Scientist: This site on a TOBE domain-containing protein from Rhodobacterales mixes greasy side chains with acidic and basic ones. How does an antibody Fv cover the grease while accommodating both charges?

The target is: MNFLSVTKTADRLMFGDGQSVAASGKLAELPNGNYMAGFRPNHLEIAKHSPDALEFTATLSVTEITGSETFVHLDHHGERWVGLIHGVHSLDIGKPITVHLDPSHVYIFGEDGRLFAPASYALAA

The starting Fv, numbered sequentially along each chain, is: VH: QVHLQQSGAELMKPGASVKISCKATGYTITDYFLEWVKQRPGHGLEWLGEILAIDGDTHYNEKFKGKATFTTDTSSNTAYMQLSSLTSEDSAVYYCSRGIEIGTLAYWGQGTSVTVSS VL: DIVMTQATPSIPVTPGESVSISCRSNKSLLLSNGNNQLYWFLQRPGQSPRLLIFRASNRASGVPDRFSGSGSGTAFTLRISRVEAADVGIYFCLQNLGLTPTFGAGTKLELK

Predicted starting complex, target first:
């Protein structure tokens, strides 16, 4: 799972880069403070599938082949992310790439690893 | 006090399946990742994967995908691992574990020995 | 996967000696917050692994201060000052930065 620092402030989750999302449902109940957003590698996307998708610029550092899948290692402001990015044939190591993340796929953890909010897509299944 | 209590030793025939339990006390299993680790004599430690009990989301080490299956029963605060199609390669001690932060293995069960006889 | 290497499989020691155990990774374990995702465990004979050091240099609760971790990036060291008989066992490093956490092969600490 990938992680990203976030801050809960009143009714918003702040991502530190000017982006924020409304804190609704279970997220609205979180105390104000610092948290870790968690998301699975297969939820990073090149295409934007929703107007609410978060956008991040990351640098491609390494590719890794595991079984029948190809994983990409990304550097986002010194944070190491792993993504599964399909249909991209001309990725340049060391170059910026824009990736998107639907906020509905985000788990919220405390710094001690305690889960405060699960990803909403998993509850719908 | 966080404690993980595993089920007892298993003696199994080749081709059978086995299910190992890990009962948690001192915390609620829906609050943390729970992890599984394999140890064979002379082969060291191998991470098998993890489960997030709140929604059943799993991540398996690719090497063990299809061999191990993780489940939970939140009403009994217990995690399970099933090993299928047992071979002598599956003879090992299996541990469940939980961290004190994301991705640490600070709390360990006592281990469950699985022996697959020829 | 990130490969963890403990080059020394066994170290014979006399009680009261100091010893260092090395661990190397093929990729940097350093995060932007200055933490390294490197962990040290001790497994005594017949026991479960016990966490000694988290984030390269932090002692876990109940671990004596004669255990210390150091290093950053790709090279790490566990130092044990004034080795005791209770310190006998196998020491493992673990990385938890990549997709799959991986262990070093272990370094066995034995009394001479």
């Amino acid at each position: 799972m990938n992680f990203l620092s976030v801050t809960k402030t009143a009714d918003r989750l702040m991502f530190g880069d000017g982006q924020s999302v409304a804190a609704s449902g279970k997220l609205a109940e979180l105390p104000n403070g610092n948290y870790m957003a968690g998301f699975r590698p297969n939820h990073l996307e090149i295409a934007k599938h929703s107007p609410d998708a978060l956008e991040f610029t990351a640098t491609l550092s390494v590719t890794e082949i595991t079984g029948s899948e190809t994983f990409v290692h990304l550097d986002h402001h010194g944070e190491r992310w792993v993504g599964l990015i399909h249909g991209v044939h001309s990725l340049d190591i060391g170059k910026p790439i824009t990736v998107h993340l639907d906020p509905s796929h985000v788990y919220i953890f405390g710094e001690d690893g305690r889960l405060f909010a699960p990803a909403s897509y998993a509850l719908a299944a | 006090q966080v404690h993980l209590q595993q089920s007892g030793a298993e003696l199994m025939k080749p081709g059978a399946s086995v299910k190992i339990s890990c009962k948690a006390t001192g915390y609620t299993i829906t609050d943390y990742f729970l992890e599984w680790v394999k140890q064979r004599p002379g082969h060291g430690l191998e991470w098998l994967g993890e489960i997030l009990a709140i929604d059943g989301d799993t991540h398996y080490n690719e090497k063990f995908k299809g061999k191990a299956t993780f489940t939970t029963d939140t009403s009994s605060n217990t995690a399970y691992m099933q090993l299928s199609s047992l071979t002598s390669e599956d003879s090992a001690v299996y541990y469940c574990s939980r961290g004190i932060e994301i991705g640490t293995l600070a709390y360990w069960g006592q281990g469950t020995s699985v022996t697959v006889s020829s | 996967d990130i490969v963890m290497t403990q080059a020394t499989p066994s170290i014979p020691v006399t009680p009261g000696e100091s010893v260092s155990i090395s661990c190397r990774s093929n990729k940097s374990l350093l995060l932007s917050n200055g933490n390294n995702q490197l962990y040290w465990f001790l497994q005594r004979p017949g026991q479960s692994p016990r966490l000694l050091i988290f984030r390269a240099s932090n002692r876990a609760s109940g671990v004596p201060d004669r255990f210390s971790g150091s290093g950053s990036g790709t090279a790490f060291t566990l130092r044990i000052s004034r080795v005791e008989a209770a310190d006998v066992g196998i020491y493992f490093c673990l990385q938890n930065l990549g997709l799959t956490p991986t262990f070093g092969a272990g370094t066995k600490l034995e009394l001479k």

Colleague: These structures and outcomes are model predictions, so experiments might disagree. Each mutant is compared with the parent, the best design so far.

Scientist: What does heavy-chain D31E + light-chain L97V do?

Colleague: Predicted stability is essentially unchanged. The longer acid in CDR-H1 keeps the salt bridge to target R114 and the backbone hydrogen bond to L115, while the shorter valine in CDR-L3 only grazes target R80. The parent stays.

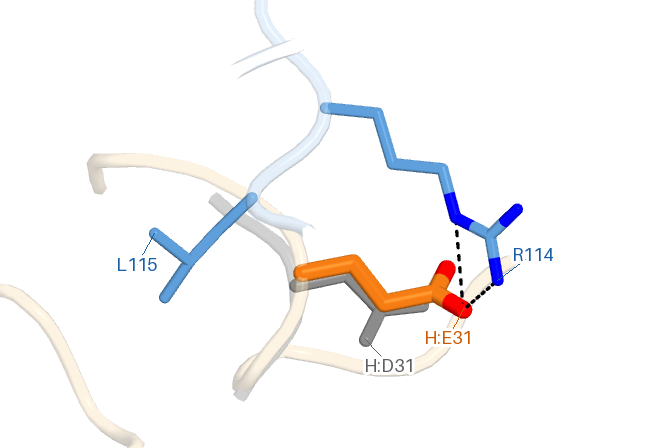
Heavy-chain D31E beside target R114 and L115, with the old side chain gray, the new one orange and target residues blue. In every panel, a dashed line is a polar contact in that particular model; the discussion ignores those that don't recur across predictions.

Scientist: And heavy-chain I54F + light-chain L31R?

Colleague: This pair is predicted to stabilize the complex, and becomes the parent. In CDR-H2, phenylalanine keeps isoleucine's contacts with target L115 and P118 and also reaches A122. In CDR-L1, arginine forms a salt bridge with target E79, which leucine merely brushed. Either wider nonpolar coverage or charge pairing could be responsible.

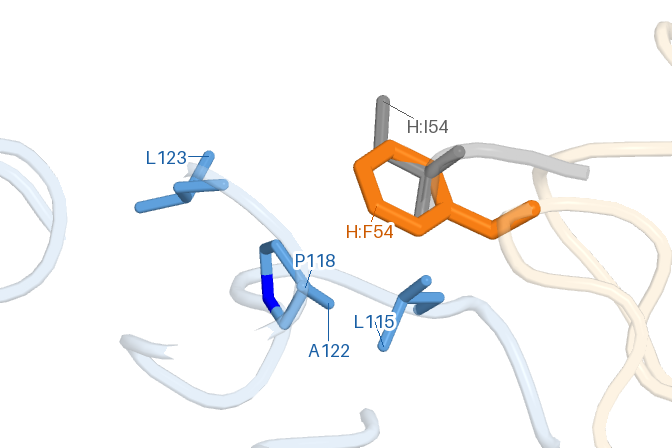
Heavy-chain I54F with target L115, P118, A122 and L123.

Scientist: What about heavy-chain I100G + I102V, in CDR-H3?

Colleague: They are predicted to destabilize the complex, so neither is kept. Glycine gives up faint contact with target E111 and D112. Valine holds target F3 and G113 but trades F109 for M36. A poorer fit or a floppier loop might explain it.

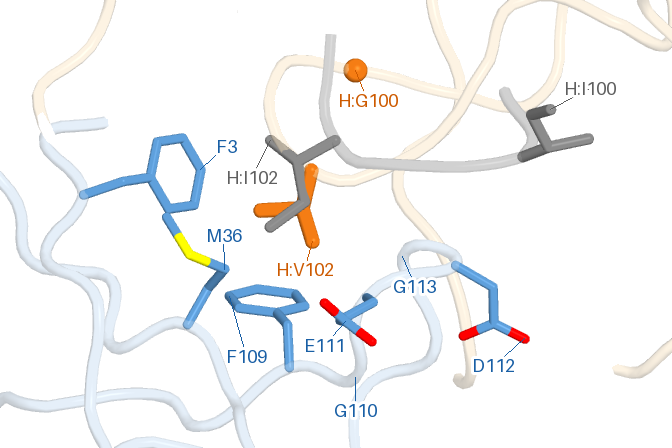
Heavy-chain I100G + I102V near target F3, M36, F109, E111 and D112.

Scientist: How does heavy-chain L52K + G99S fare?

Colleague: Strong destabilization is predicted, with no reliable pose. The parent's L52 nestles against target Y107, F109 and L115, where burying a charge would plausibly be costly. Its G99 only skims target D112, though serine could alter the loop.

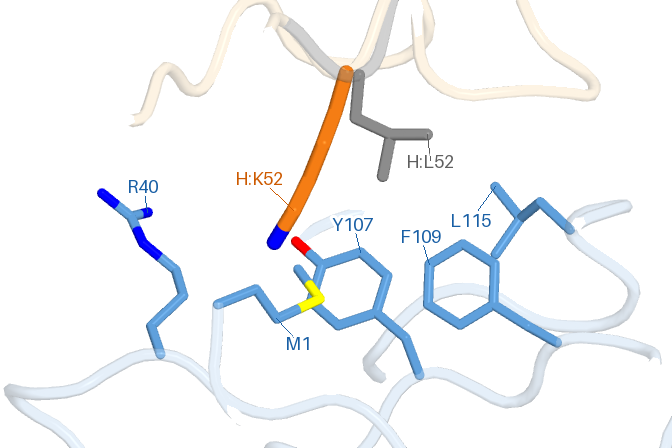
Heavy-chain L52K laid onto the parent's pose, with target Y107, F109 and L115.

Scientist: And heavy-chain F54L + I102F?

Colleague: That mutant is predicted to destabilize the complex severely, leaving its placement uncertain. Leucine may cover less of target L115, P118 and A122, while a ring may crowd the space isoleucine fills beside target F3, F109 and G113.

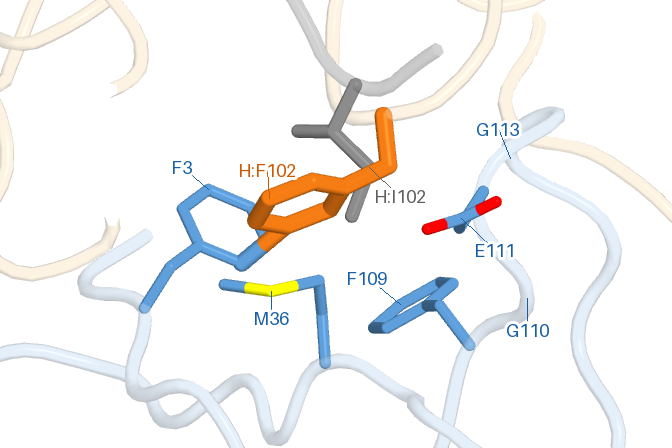
Heavy-chain I102F near target F3, F109 and G113.

Scientist: What happens with heavy-chain L52P + E101R?

Colleague: Predicted stability hardly moves, so the parent stays. Proline loses leucine's packing on target Y107, F109 and L115. In CDR-H3, glutamate lay loosely by target E111 and D112, whereas arginine hydrogen-bonds to the target's M1 backbone and lies against F3. A gain may be offsetting a loss.

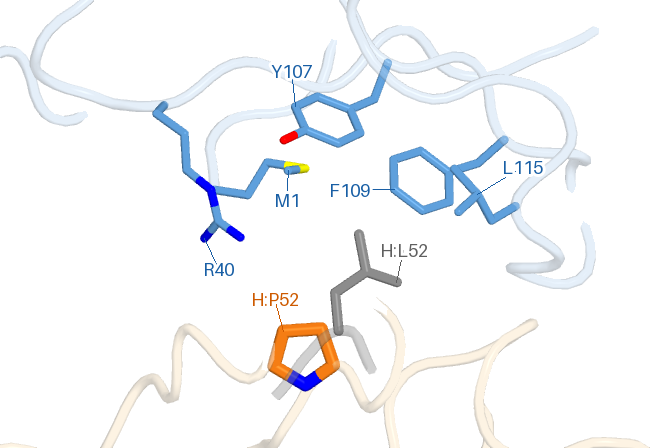
Heavy-chain L52P with target R40, Y107, F109 and L115.

Scientist: And heavy-chain Y32M + D55G?

Colleague: Together they are predicted to destabilize the complex greatly, and no dependable pose emerges. They remove a CDR-H1 ring resting on target G113 and R114, and a CDR-H2 aspartate hydrogen-bonded to target Y107. Either loss could matter.

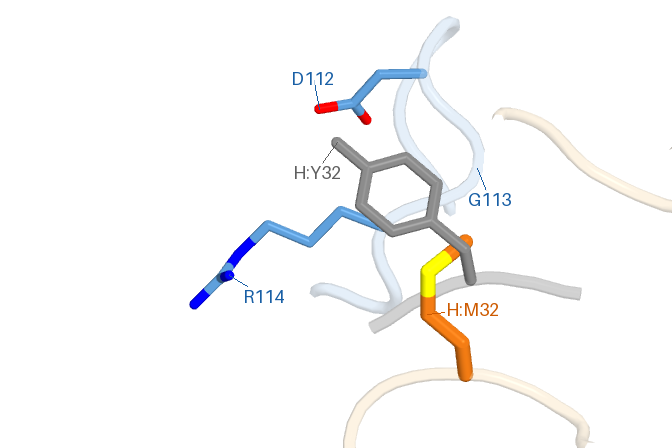
Heavy-chain Y32M beside target D112, G113 and R114.

Scientist: What about heavy-chain Y32L + light-chain S32G?

Colleague: The prediction is again for a much less stable complex, without a trustworthy pose. Branched leucine may not reproduce tyrosine's flat contact with target G113 and R114. Glycine also removes the serine that hydrogen-bonds to the target's H77 backbone.

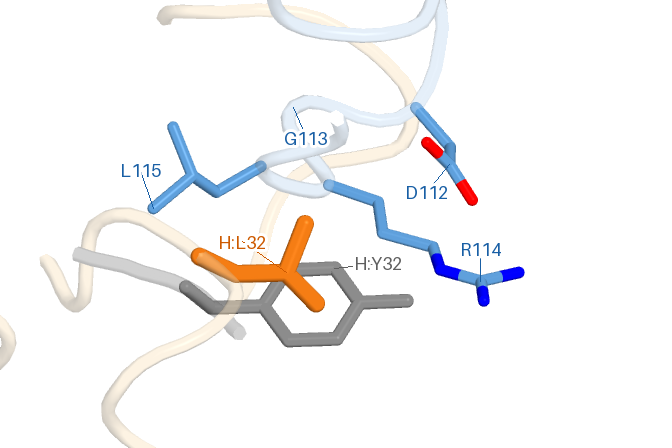
Heavy-chain Y32L beside target G113, R114 and L115.

Scientist: How about heavy-chain H59T + E101R?

Colleague: These swaps are predicted to stabilize the complex greatly, making a new parent. Threonine in CDR-H2 hydrogen-bonds to the backbone of target M1, which histidine hardly reached. Arginine binds that backbone too and packs against F3, replacing an acid that sat near target acids. Exposed backbone at a chain end offers ready polar partners, which probably suits both. The gain comes despite heavy-chain D31 losing its salt bridge to target R114.

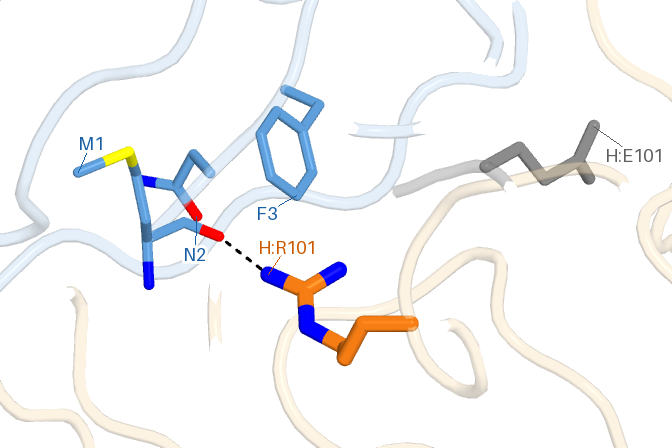
Heavy-chain E101R with target M1, N2 and F3, the old binder laid onto the new pose.

Scientist: And heavy-chain T30P + I102R?

Colleague: They are predicted to destabilize the complex and are dropped. Proline, like threonine, just grazes target L115. Arginine retains target F3 but loses isoleucine's M36 and G113 contacts, and neighboring heavy-chain R101 lets go of target M1 and F3. A long, charged side chain seems ill suited here.

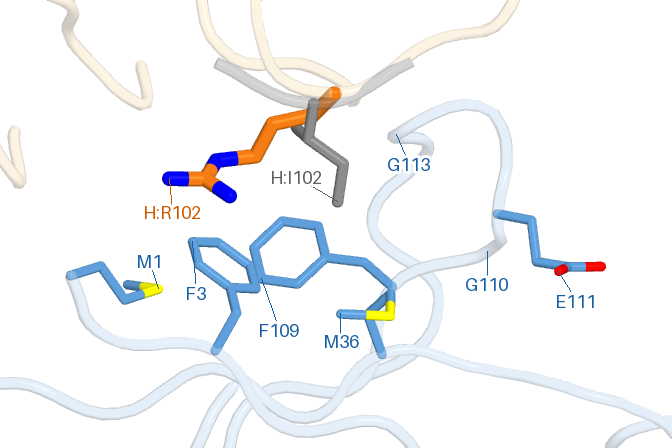
Heavy-chain I102R near target M1, F3, M36 and G113.

Scientist: What does heavy-chain G103L + light-chain L99I do?

Colleague: It leaves predicted stability about level. The added CDR-H3 leucine finds no lasting partner, where glycine skimmed target E111 to G113. In CDR-L3, isoleucine keeps target M1 and V82 but loses P41. Neither is adopted.

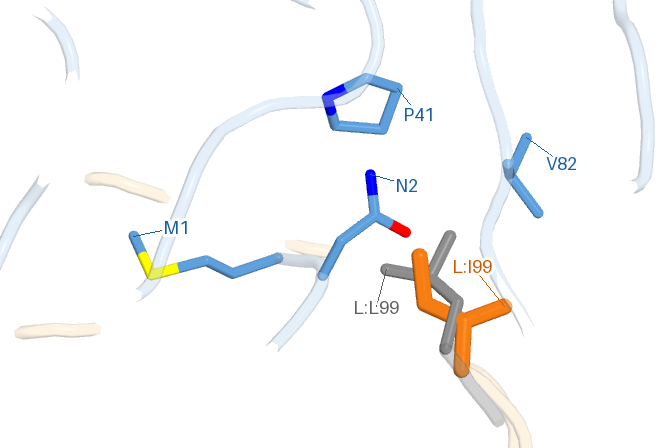
Light-chain L99I with target M1, P41 and V82.

Scientist: And heavy-chain Y32A + T59R?

Colleague: A large destabilization is predicted. Alanine cannot replace the ring's packing on target G113 and R114, and arginine loses threonine's hydrogen bond to target M1. New contacts from heavy-chain T104 to target E111 apparently fail to compensate.

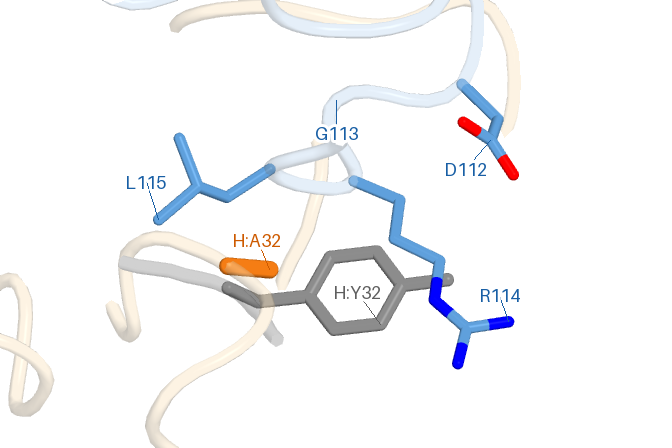
Heavy-chain Y32A beside target G113, R114 and L115.

Scientist: What about heavy-chain Y32F + G103A?

Colleague: The complex is predicted to be about as stable, so the parent stands. Phenylalanine preserves the packing on target G113 and R114, and alanine only brushes target E111. This suggests the ring matters more than its hydroxyl, although the methionine, leucine and alanine versions each carried another swap.

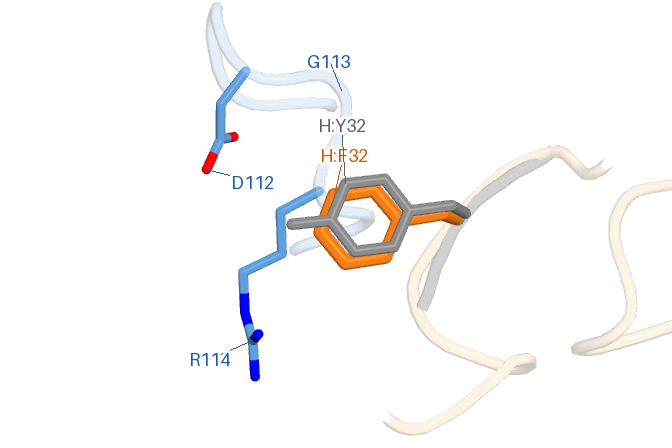
Heavy-chain Y32F beside target D112, G113 and R114.

Scientist: And heavy-chain F33Y + L52Y?

Colleague: The pair is predicted to destabilize the complex sharply, with no credible pose. In the parent, F33 of CDR-H1 contacts target M1, F3 and F109, and L52 shares F109. Extra bulk and hydroxyls may overfill this greasy patch.

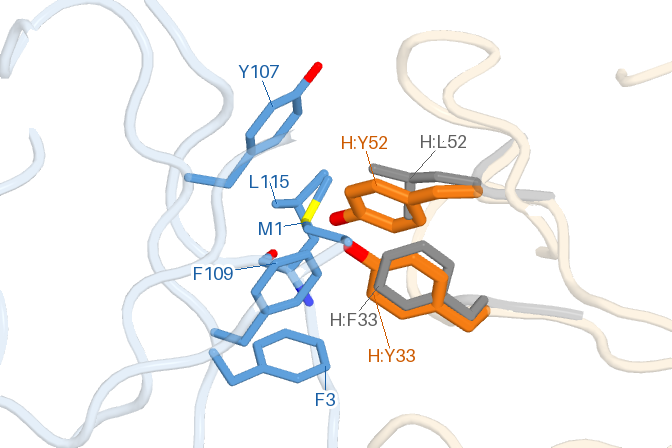
Heavy-chain F33Y + L52Y laid onto the parent's pose, with target M1, F3, Y107, F109 and L115.

Scientist: How does light-chain R31P + G98N fare?

Colleague: No real change in stability is predicted, and neither is kept. Proline packs against target G78 and E79 but forfeits the salt bridge. Asparagine in CDR-L3 hydrogen-bonds to the backbone of target R80, which glycine scarcely met, perhaps making up the difference.

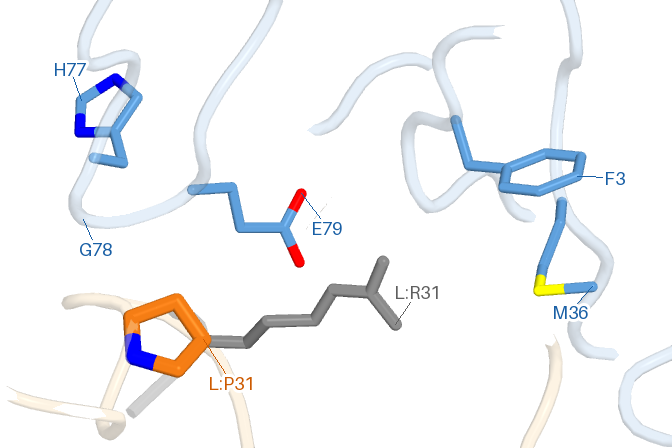
Light-chain R31P near target H77, G78 and E79.

Scientist: And light-chain N33D + L97F?

Colleague: The predicted effect is neutral, so the parent remains. Aspartate in CDR-L1 loses asparagine's hydrogen bond to target S5, while phenylalanine shifts the packing from target R80 to G78 and E79. This edge appears forgiving.

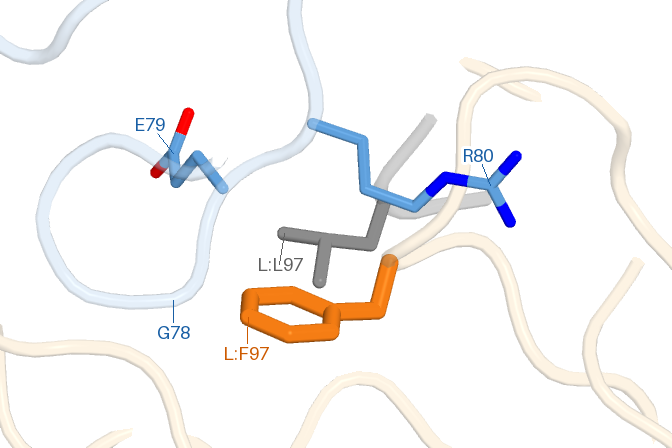
Light-chain L97F with target G78, E79 and R80.

Scientist: What about heavy-chain F33L + light-chain L97I?

Colleague: This mutant is predicted to stabilize the complex and replaces the parent. Leucine keeps target F3 and F109 but releases M1, whose backbone gains a hydrogen bond from heavy-chain E50. Isoleucine still rests on target R80, and light-chain S28 and S32 add hydrogen bonds to target R80 and H77. The smaller leucine may let the surfaces settle together, though neither swap is isolated.

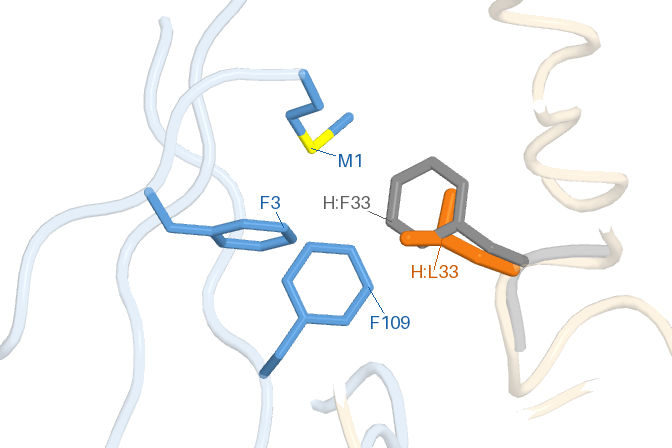
Heavy-chain F33L with target M1, F3 and F109.

Scientist: Which design comes out best overall?

Colleague: That last one, carrying heavy-chain F33L + I54F + H59T + E101R and light-chain L31R + L97I. Its modelled interface is confident, and its complex is predicted to be far more stable than the starting one.

Its sequence is: VH: QVHLQQSGAELMKPGASVKISCKATGYTITDYLLEWVKQRPGHGLEWLGEILAFDGDTTYNEKFKGKATFTTDTSSNTAYMQLSSLTSEDSAVYYCSRGIRIGTLAYWGQGTSVTVSS VL: DIVMTQATPSIPVTPGESVSISCRSNKSLLRSNGNNQLYWFLQRPGQSPRLLIFRASNRASGVPDRFSGSGSGTAFTLRISRVEAADVGIYFCLQNIGLTPTFGAGTKLELK

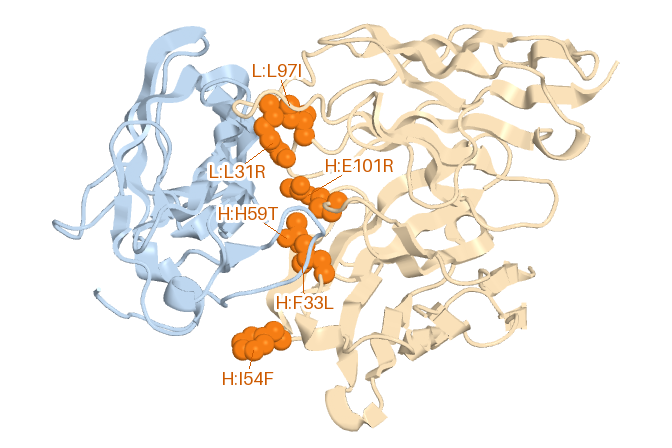
The whole final complex, with the target pale blue, the binder pale orange and side chains that differ from the start as orange spheres.

Scientist: So what does this target want from a binder?

Colleague: The predictions favor moderately sized nonpolar side chains, heavy-chain L33, L52 and I102, over the target's F3, M36, Y107 and F109 patch. They favor rings at heavy-chain 32, against target G113 and R114, and at heavy-chain 54, against target L115 and P118.

Around that core, they favor hydrogen bonds to the target's M1 backbone from heavy-chain E50, T59 and R101. Heavy-chain D55 and D57 meet target Y107 and R40. Light-chain R31 pairs with target E79, though that bridge seems replaceable, and nonpolar light-chain 97 and 99 cover the edge around target R80 and V82.

They argue against charge or larger rings at heavy-chain 52 and 102, trimming heavy-chain 100 and 102 together, losing the ring at heavy-chain 32, and arginine at heavy-chain 59. Because every swap comes paired, these preferences remain inferences.